A tyrosine at the very end of the target chain marked this binding site, alongside an aspartate and a glutamate, a histidine, and several basic side chains. The target was a DUF4332 domain-containing protein, and the binder was a 93-residue minibinder.

Target sequence: MTYKIIDIEGIGNVNAKKLVEAGINTVDDLLQKAKNPAGRKTLEETTGISGKSILKWTNHADLMRINGVGPQFSELLEAAGVDTVKELKHRVAENLQQKLEEINNKRNLVNHVPSVSEVQKMIDQAKELPAIMEY

Starting design: SRGRFSLDEIERRLRELFRALGLDDPEFAREIARRIREVLERGSDGEILAAVIQLYIESVERILAQKAKDGRPPLTNEERDRVKDEFRRLMLN

Folding the sequences together gives this model.
Amino acid sequence: MTYKIIDIEGIGNVNAKKLVEAGINTVDDLLQKAKNPAGRKTLEETTGISGKSILKWTNHADLMRINGVGPQFSELLEAAGVDTVKELKHRVAENLQQKLEEINNKRNLVNHVPSVSEVQKMIDQAKELPAIMEY
Amino acid sequence: SRGRFSLDEIERRLRELFRALGLDDPEFAREIARRIREVLERGSDGEILAAVIQLYIESVERILAQKAKDGRPPLTNEERDRVKDEFRRLMLN
Repeated sequence: MTYKIIDIEGIGNVNAKKLVEAGINTVDDLLQKAKNPAGRKTLEETTGISGKSILKWTNHADLMRINGVGPQFSELLEAAGVDTVKELKHRVAENLQQKLEEINNKRNLVNHVPSVSEVQKMIDQAKELPAIMEY
Repeated sequence: SRGRFSLDEIERRLRELFRALGLDDPEFAREIARRIREVLERGSDGEILAAVIQLYIESVERILAQKAKDGRPPLTNEERDRVKDEFRRLMLN
């Protein structure tokens, strides 16, 4: 995982600085610190960032563990109703890809919507990844 | 907006939804409904959102397990969206 915390859509410079001051520099740092309810509550208390925002960004970090899922595509996945790796592994690639196209046609969240084959590879990765997020 | 649905209404809606998707398990529906009422009464906005995700995932996994046992095809994405939309309707706003 090589993404900086600022790369997550919607964090912004102010929140990224707060997270860095709390010892969170990378997407992987965020995932490890905020993967469970206790960690998210602690981070909320130390940074002043809402638990809702922390959960949203941590879900994006979870999805970004998958090769081919970057910050913009994780936002498109969220818009399609896929918040986490746990949800992605249960999706049917053809139907999900159709939904991603429909949403992106209206919202232009990504420049390229992955093909059915590419979506299937992401789902296969989701099935192999260890479950990290706890709610 | 919290607590818009009674425990009995939540349970009934979940039972009907689960049955439509191949799961006839009233005890599971009642347990999920109880957990929804608990988090709505005590949880922060962040905790409620987390519970939406968790309860949706648990419900889908329970339905998929039953479908696999019955030799039936897995849920479509529309059916999964229907489950998630119901949890969001019951728990958010």

All structures and changes in binding came from computation, not measurement.

At the start, the binder's third helix ran from target Lys52, Leu55 and Tyr135 to target Glu87 and His90. Its fourth helix formed salt bridges with target Asp83, Glu87 and Arg91. Each variant was built on the best design so far, the incumbent.

## Variant 1: Y56H

Against the target, Y56H made for a far better predicted binder. Tyr56, in the binder's third helix, had rested against target Glu87. Histidine kept that contact and added a hydrogen bond, probably because its shorter ring placed a donor within reach of the carboxylate. This variant became the incumbent.

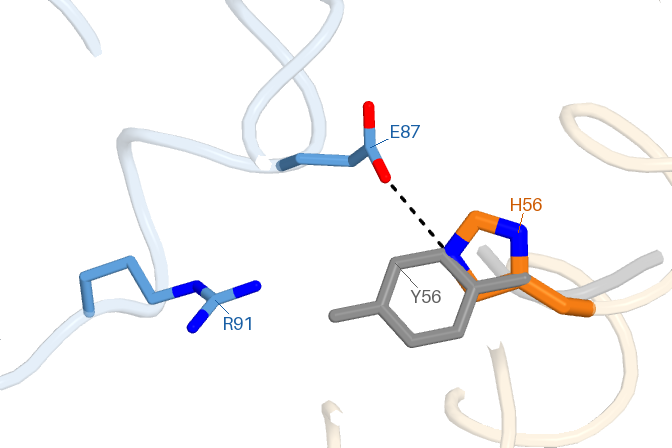
Y56H beside target Glu87 and Arg91, with the old side chain gray, the new one orange and target residues blue. Throughout, dashed lines are the polar contacts of just the one model drawn; some don't hold up in repeat predictions, and the text doesn't count them.

## Variant 2: H56M

H56M made predicted binding much weaker. No reliable bound arrangement emerged, but methionine cannot donate the hydrogen bond that histidine gave target Glu87, a plausible cause. The binder kept His56.

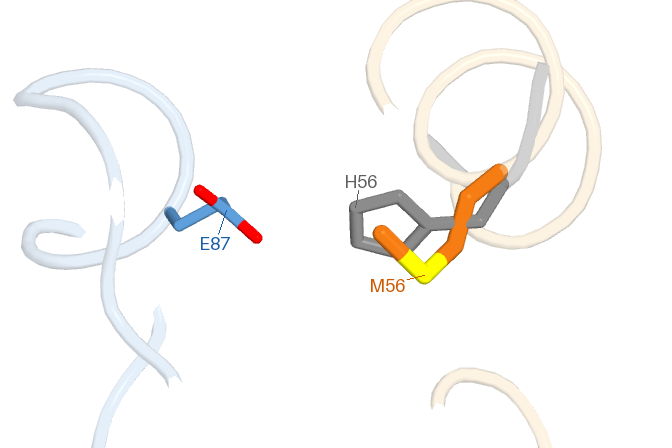
H56M near target Glu87, overlaid on the incumbent's pose.

## Variant 3: I57F

Note on I57F: computed binding went down. Both side chains lay against target Lys86 and Glu87 from the third helix. With phenylalanine, however, binder His56 lost its packing against Glu87, and binder Asp81 came near that like-charged residue. The bulkier ring may have disturbed its neighbours, and Ile57 stayed.

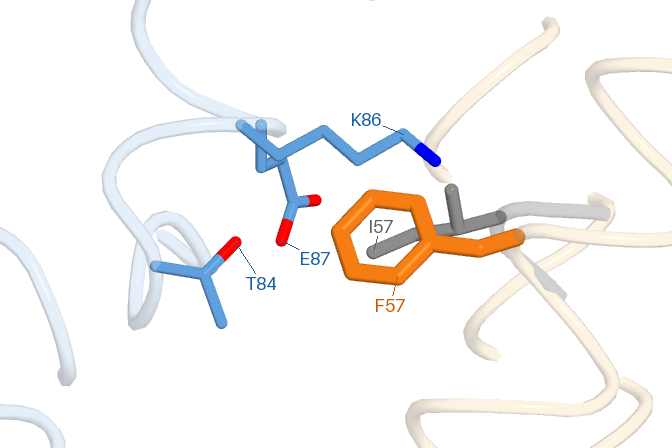
I57F with target Thr84, Lys86 and Glu87.

## Variant 4: N77H

N77H made for a far worse binder in the prediction. Asn77, in the fourth helix, had touched target Arg91, Val92 and Asn95 and hydrogen-bonded to the Val92 backbone. Histidine instead bonded to Arg91 and leaned on target Asn95 and Lys99. The backbone bond was apparently hard to replace, even with new contacts to target His90 elsewhere. The incumbent stood.

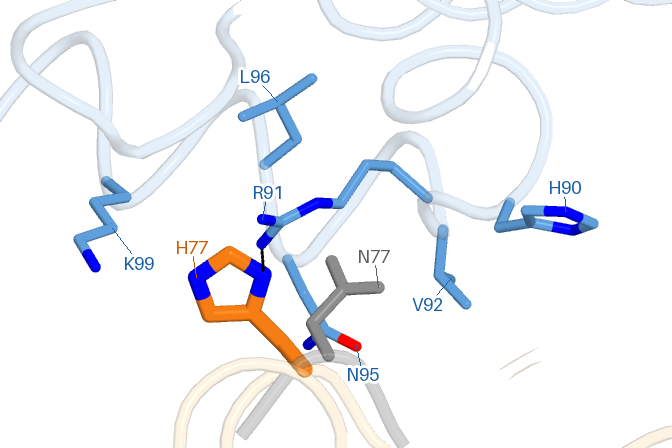
N77H among target Arg91, Val92, Asn95 and Lys99.

## Variant 5: R4K and L49A

R4K with L49A made modelled binding essentially no different. Binder position 4, in a loop, had no lasting target contact with either side chain. In the third helix, Leu49 had lain against target Lys52 and Leu55, which alanine only grazed. That packing seemed to contribute little, though neither mutation was tested alone. Neither was kept.

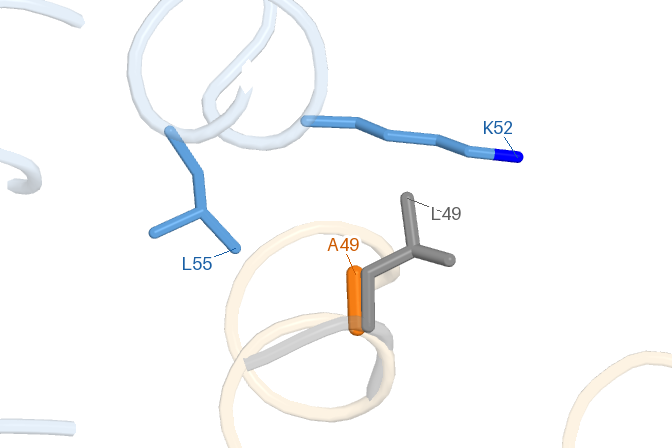
L49A opposite target Lys52 and Leu55.

## Variant 6: G46Q and I57H

Note on G46Q with I57H: predicted binding fell. Gly46, early in the third helix, had only brushed the target, whereas glutamine reached target Arg40 and Gly51. Binder His57 held onto target Lys86 but lost isoleucine's contact with Glu87. That loss may have outweighed the gain, but the effects could not be separated. Both mutations were dropped.

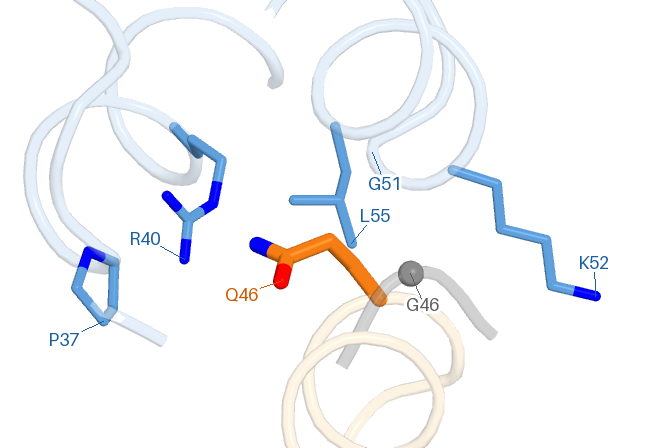
G46Q near target Arg40, Gly51, Lys52 and Leu55.

## Variant 7: Q54R and K84R

Against the target, Q54R and K84R made for a worse predicted binder. Binder Arg54 preserved glutamine's contact with target Tyr135 and added a hydrogen bond to its backbone. In the fourth helix, Arg84 still bonded to the backbone of target Gly81, but lacked lysine's salt bridges to target Asp83 and Glu87. The broader guanidinium group perhaps fitted the acidic pair poorly despite its matching charge, although either mutation could have been responsible. The incumbent remained.

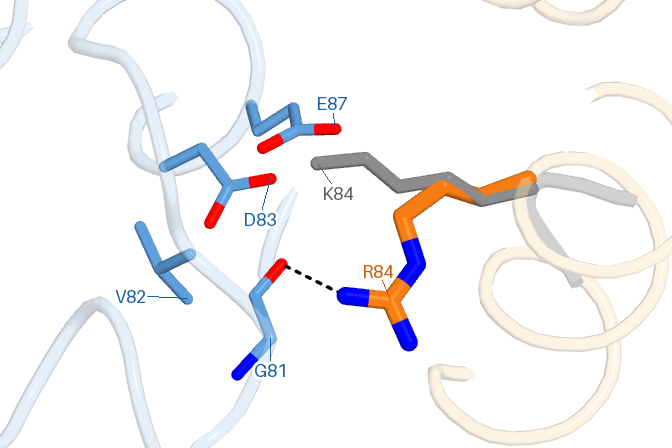
K84R with target Gly81, Asp83 and Glu87.

## Variant 8: G46I and K84T

G46I with K84T made computed binding far weaker. The variant could not be placed on the target with confidence. Threonine lacks the reach and charge with which binder Lys84 bridged target Asp83 and Glu87, while isoleucine might have crowded target Gly51, Lys52 and Leu55. Either could have mattered, and neither was carried forward.

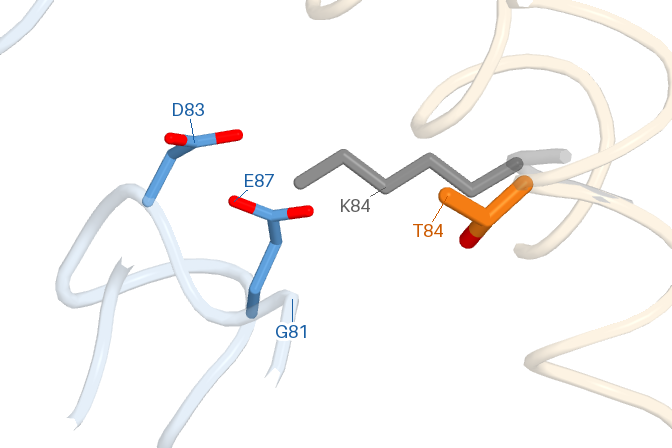
K84T superimposed on the incumbent's pose, beside target Gly81, Asp83 and Glu87.

## Variant 9: R88E

Note on R88E: expected binding went down sharply. Arg88, in the binder's fourth helix, had formed a salt bridge with target Asp83. Glutamate found no stable partner, and its reversed charge was probably unwelcome near the aspartate. A hydrogen bond gained between binder Glu61 and target His90 did not compensate, so Arg88 stayed.

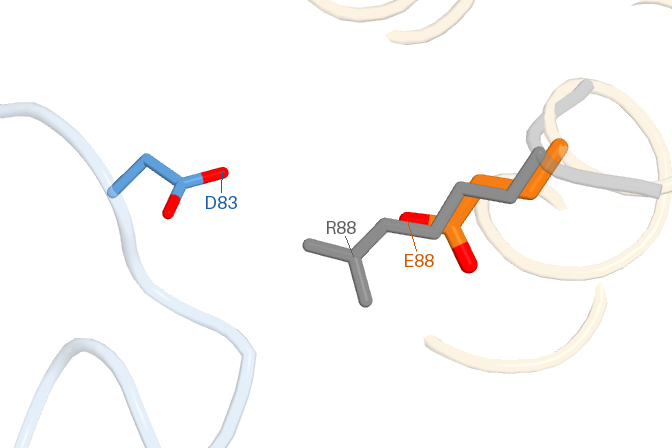
R88E and target Asp83.

## Variant 10: R88M

R88M made for a much worse modelled binder, with no dependable bound structure. Since a neutral replacement also fared badly, repulsion alone seemed unlikely to explain the glutamate result. The shared loss was a positive charge facing target Asp83. The incumbent was retained.

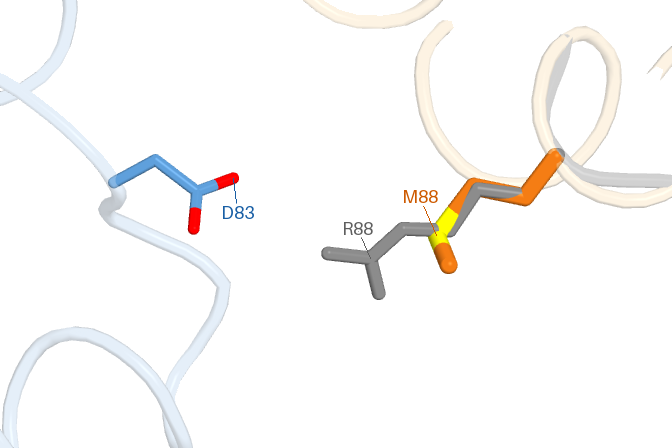
R88M near target Asp83, laid onto the incumbent's pose.

## Variant 11: D81L

D81L made predicted binding much weaker. From the fourth helix, Asp81 had paired with both target Arg91 and Lys99. Leucine merely touched target Gly81, and binder Arg80 now sat close to the like-charged Arg91. Removing the acid probably left this basic patch unbalanced, and the mutation was rejected.

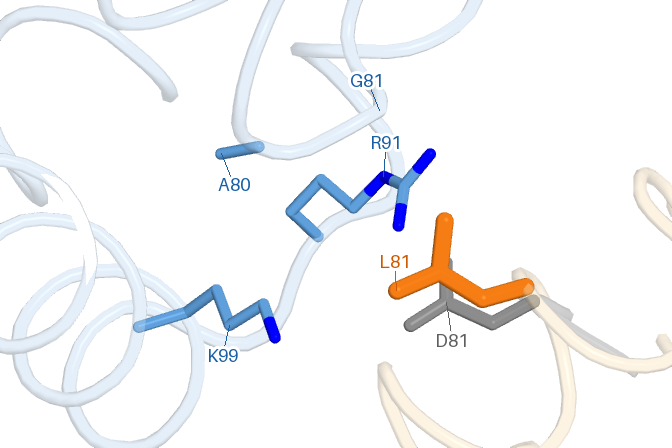
D81L with target Ala80, Gly81, Arg91 and Lys99.

## Variant 12: I53V

Note on I53V: computed binding dropped steeply. Ile53, in the third helix, had spanned target Asp83 and Tyr135. Valine, one carbon smaller, reached only the tyrosine. Binder Glu61 and Leu64 gained contacts with target His90, but reach at position 53 appeared to matter more. The incumbent held.

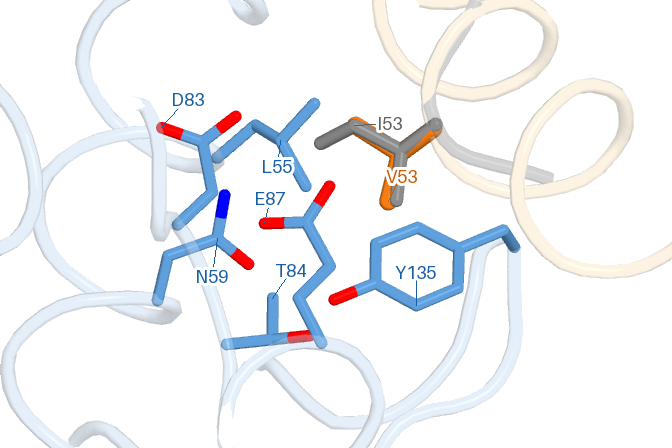
I53V among target Leu55, Asp83, Thr84 and Tyr135.

## Variant 13: V60S

Against the target, V60S made for a better predicted binder. Neither valine nor the smaller, polar serine made lasting target contact from this third-helix position, so the contacts did not explain the gain. The variant became the incumbent, carrying Y56H and V60S.

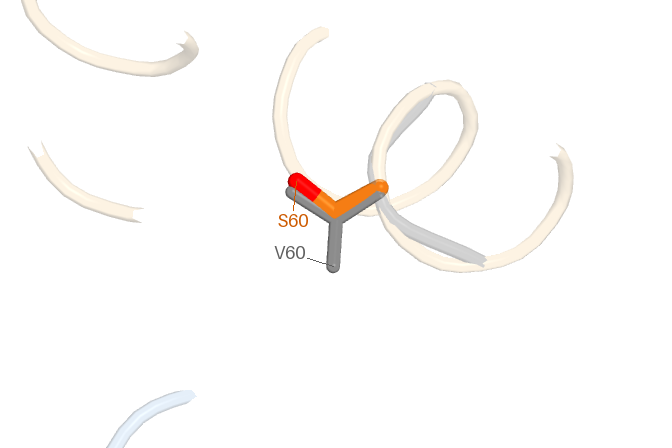
V60S, with no target residue near enough to draw.

## Variant 14: A50W

A50W made modelled binding far weaker. Ala50, in the third helix, had sat against target Tyr135. Tryptophan also reached target Arg40 and Leu55, yet at the other end of the interface binder Asn77 lost contact with target Asn95. The large ring may have shifted the binder's seating, so added contact did not mean a better fit. Ala50 stayed.

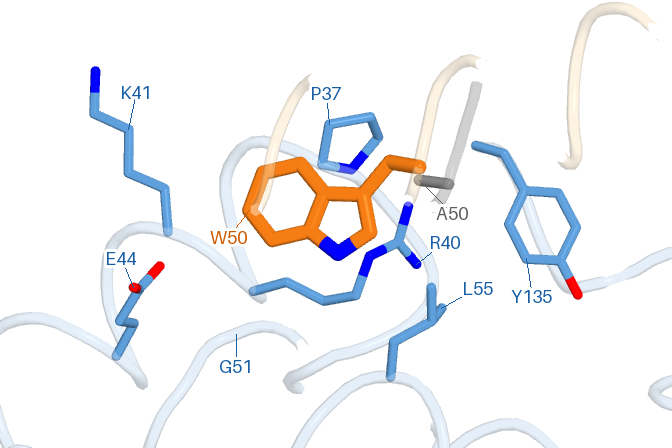
A50W beside target Arg40, Leu55 and Tyr135.

## Variant 15: I53M and R80L

Note on I53M with R80L: predicted binding went up. In this incumbent, binder Ile53 touched only target Tyr135; the longer, flexible methionine also reached target Asp83 and Thr84. In the fourth helix, Leu80 kept arginine's contact with target His90 and added target Arg91, while binder Glu61 and Leu64 settled against His90. Fuller packing and removal of a positive charge near Arg91 were both plausible contributors, and neither was isolated. Both mutations entered the new incumbent.

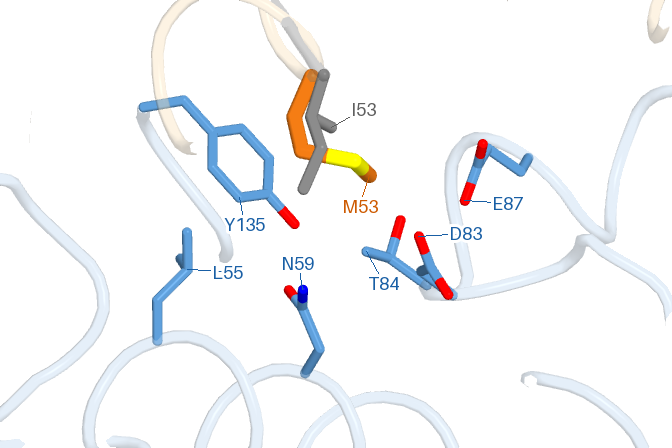
I53M with target Asp83, Thr84 and Tyr135.

## Variant 16: L80Y

L80Y made for a far worse binder in the computation. Like leucine, tyrosine lay against target His90 and Arg91, and it added a hydrogen bond to the His90 backbone. These contacts did not account for the decline, though the rigid ring may have been awkward to accommodate. The binder kept Leu80.

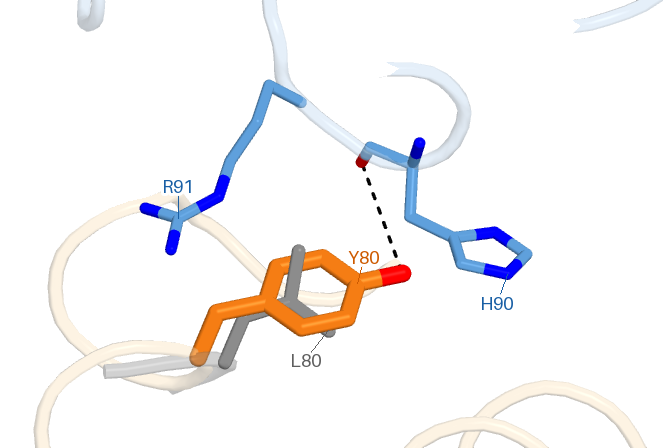
L80Y next to target His90 and Arg91.

## Variant 17: N77W

N77W made expected binding much weaker. Tryptophan gave up asparagine's hydrogen bond to the target Val92 backbone, bonding instead to target Ala80 and Asn95 and touching target Leu96 and Lys99. Binder Asp81 also lost its salt bridges to target Arg91 and Lys99. As with histidine, a larger ring seemed unable to reproduce asparagine's fit, and the mutation was discarded.

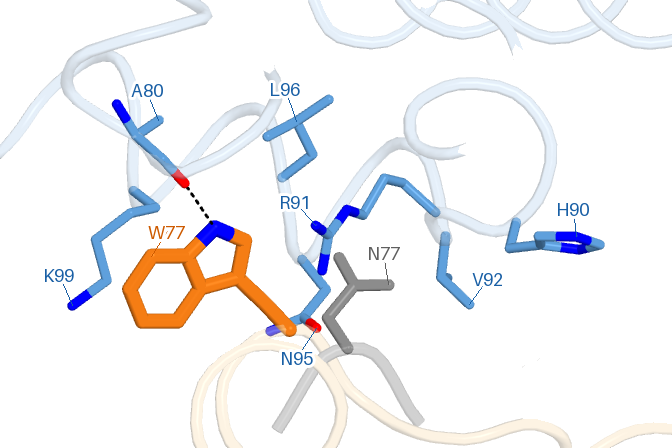
N77W among target Ala80, Arg91, Val92, Asn95, Leu96 and Lys99.

## The final design and the target's preferences

The best design was variant 15, carrying I53M, Y56H, V60S and R80L. It was predicted to bind far better than the start, with a confidently modelled interface.

Final sequence: SRGRFSLDEIERRLRELFRALGLDDPEFAREIARRIREVLERGSDGEILAAVMQLHIESSERILAQKAKDGRPPLTNEELDRVKDEFRRLMLN

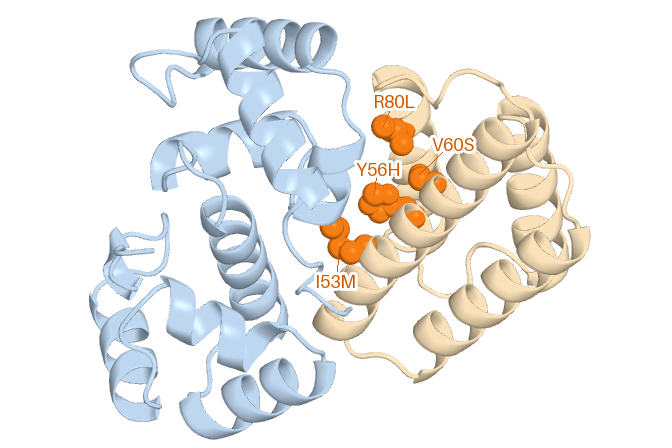
The final complex, with the target pale blue, the binder pale orange and side chains changed from the start as orange spheres.

The predictions favored well-fitted polar partners for target Asp83 and Glu87: a compact hydrogen-bond donor at binder position 56, lysine at 84 and arginine at 88, although the Arg88 bridge was not among the final contacts. On the basic side, they favored binder Asp81 facing target Arg91 and Lys99, and the small amide of binder Asn77 at the target Val92 backbone.

Around these, the preferred packing was nonaromatic: binder Ala50 against target Tyr135, Ile57 against target Lys86 and Glu87, and, tested as a pair, a long Met53 and an uncharged Leu80. Serine was preferred to valine at binder position 60 for no evident reason, while positions 4 and 49 appeared tolerant. The predictions argued against removing the salt-bridging charges, shortening binder residue 53, or placing aromatic rings at binder positions 50, 57, 77 and 80, even where those rings brought new contacts.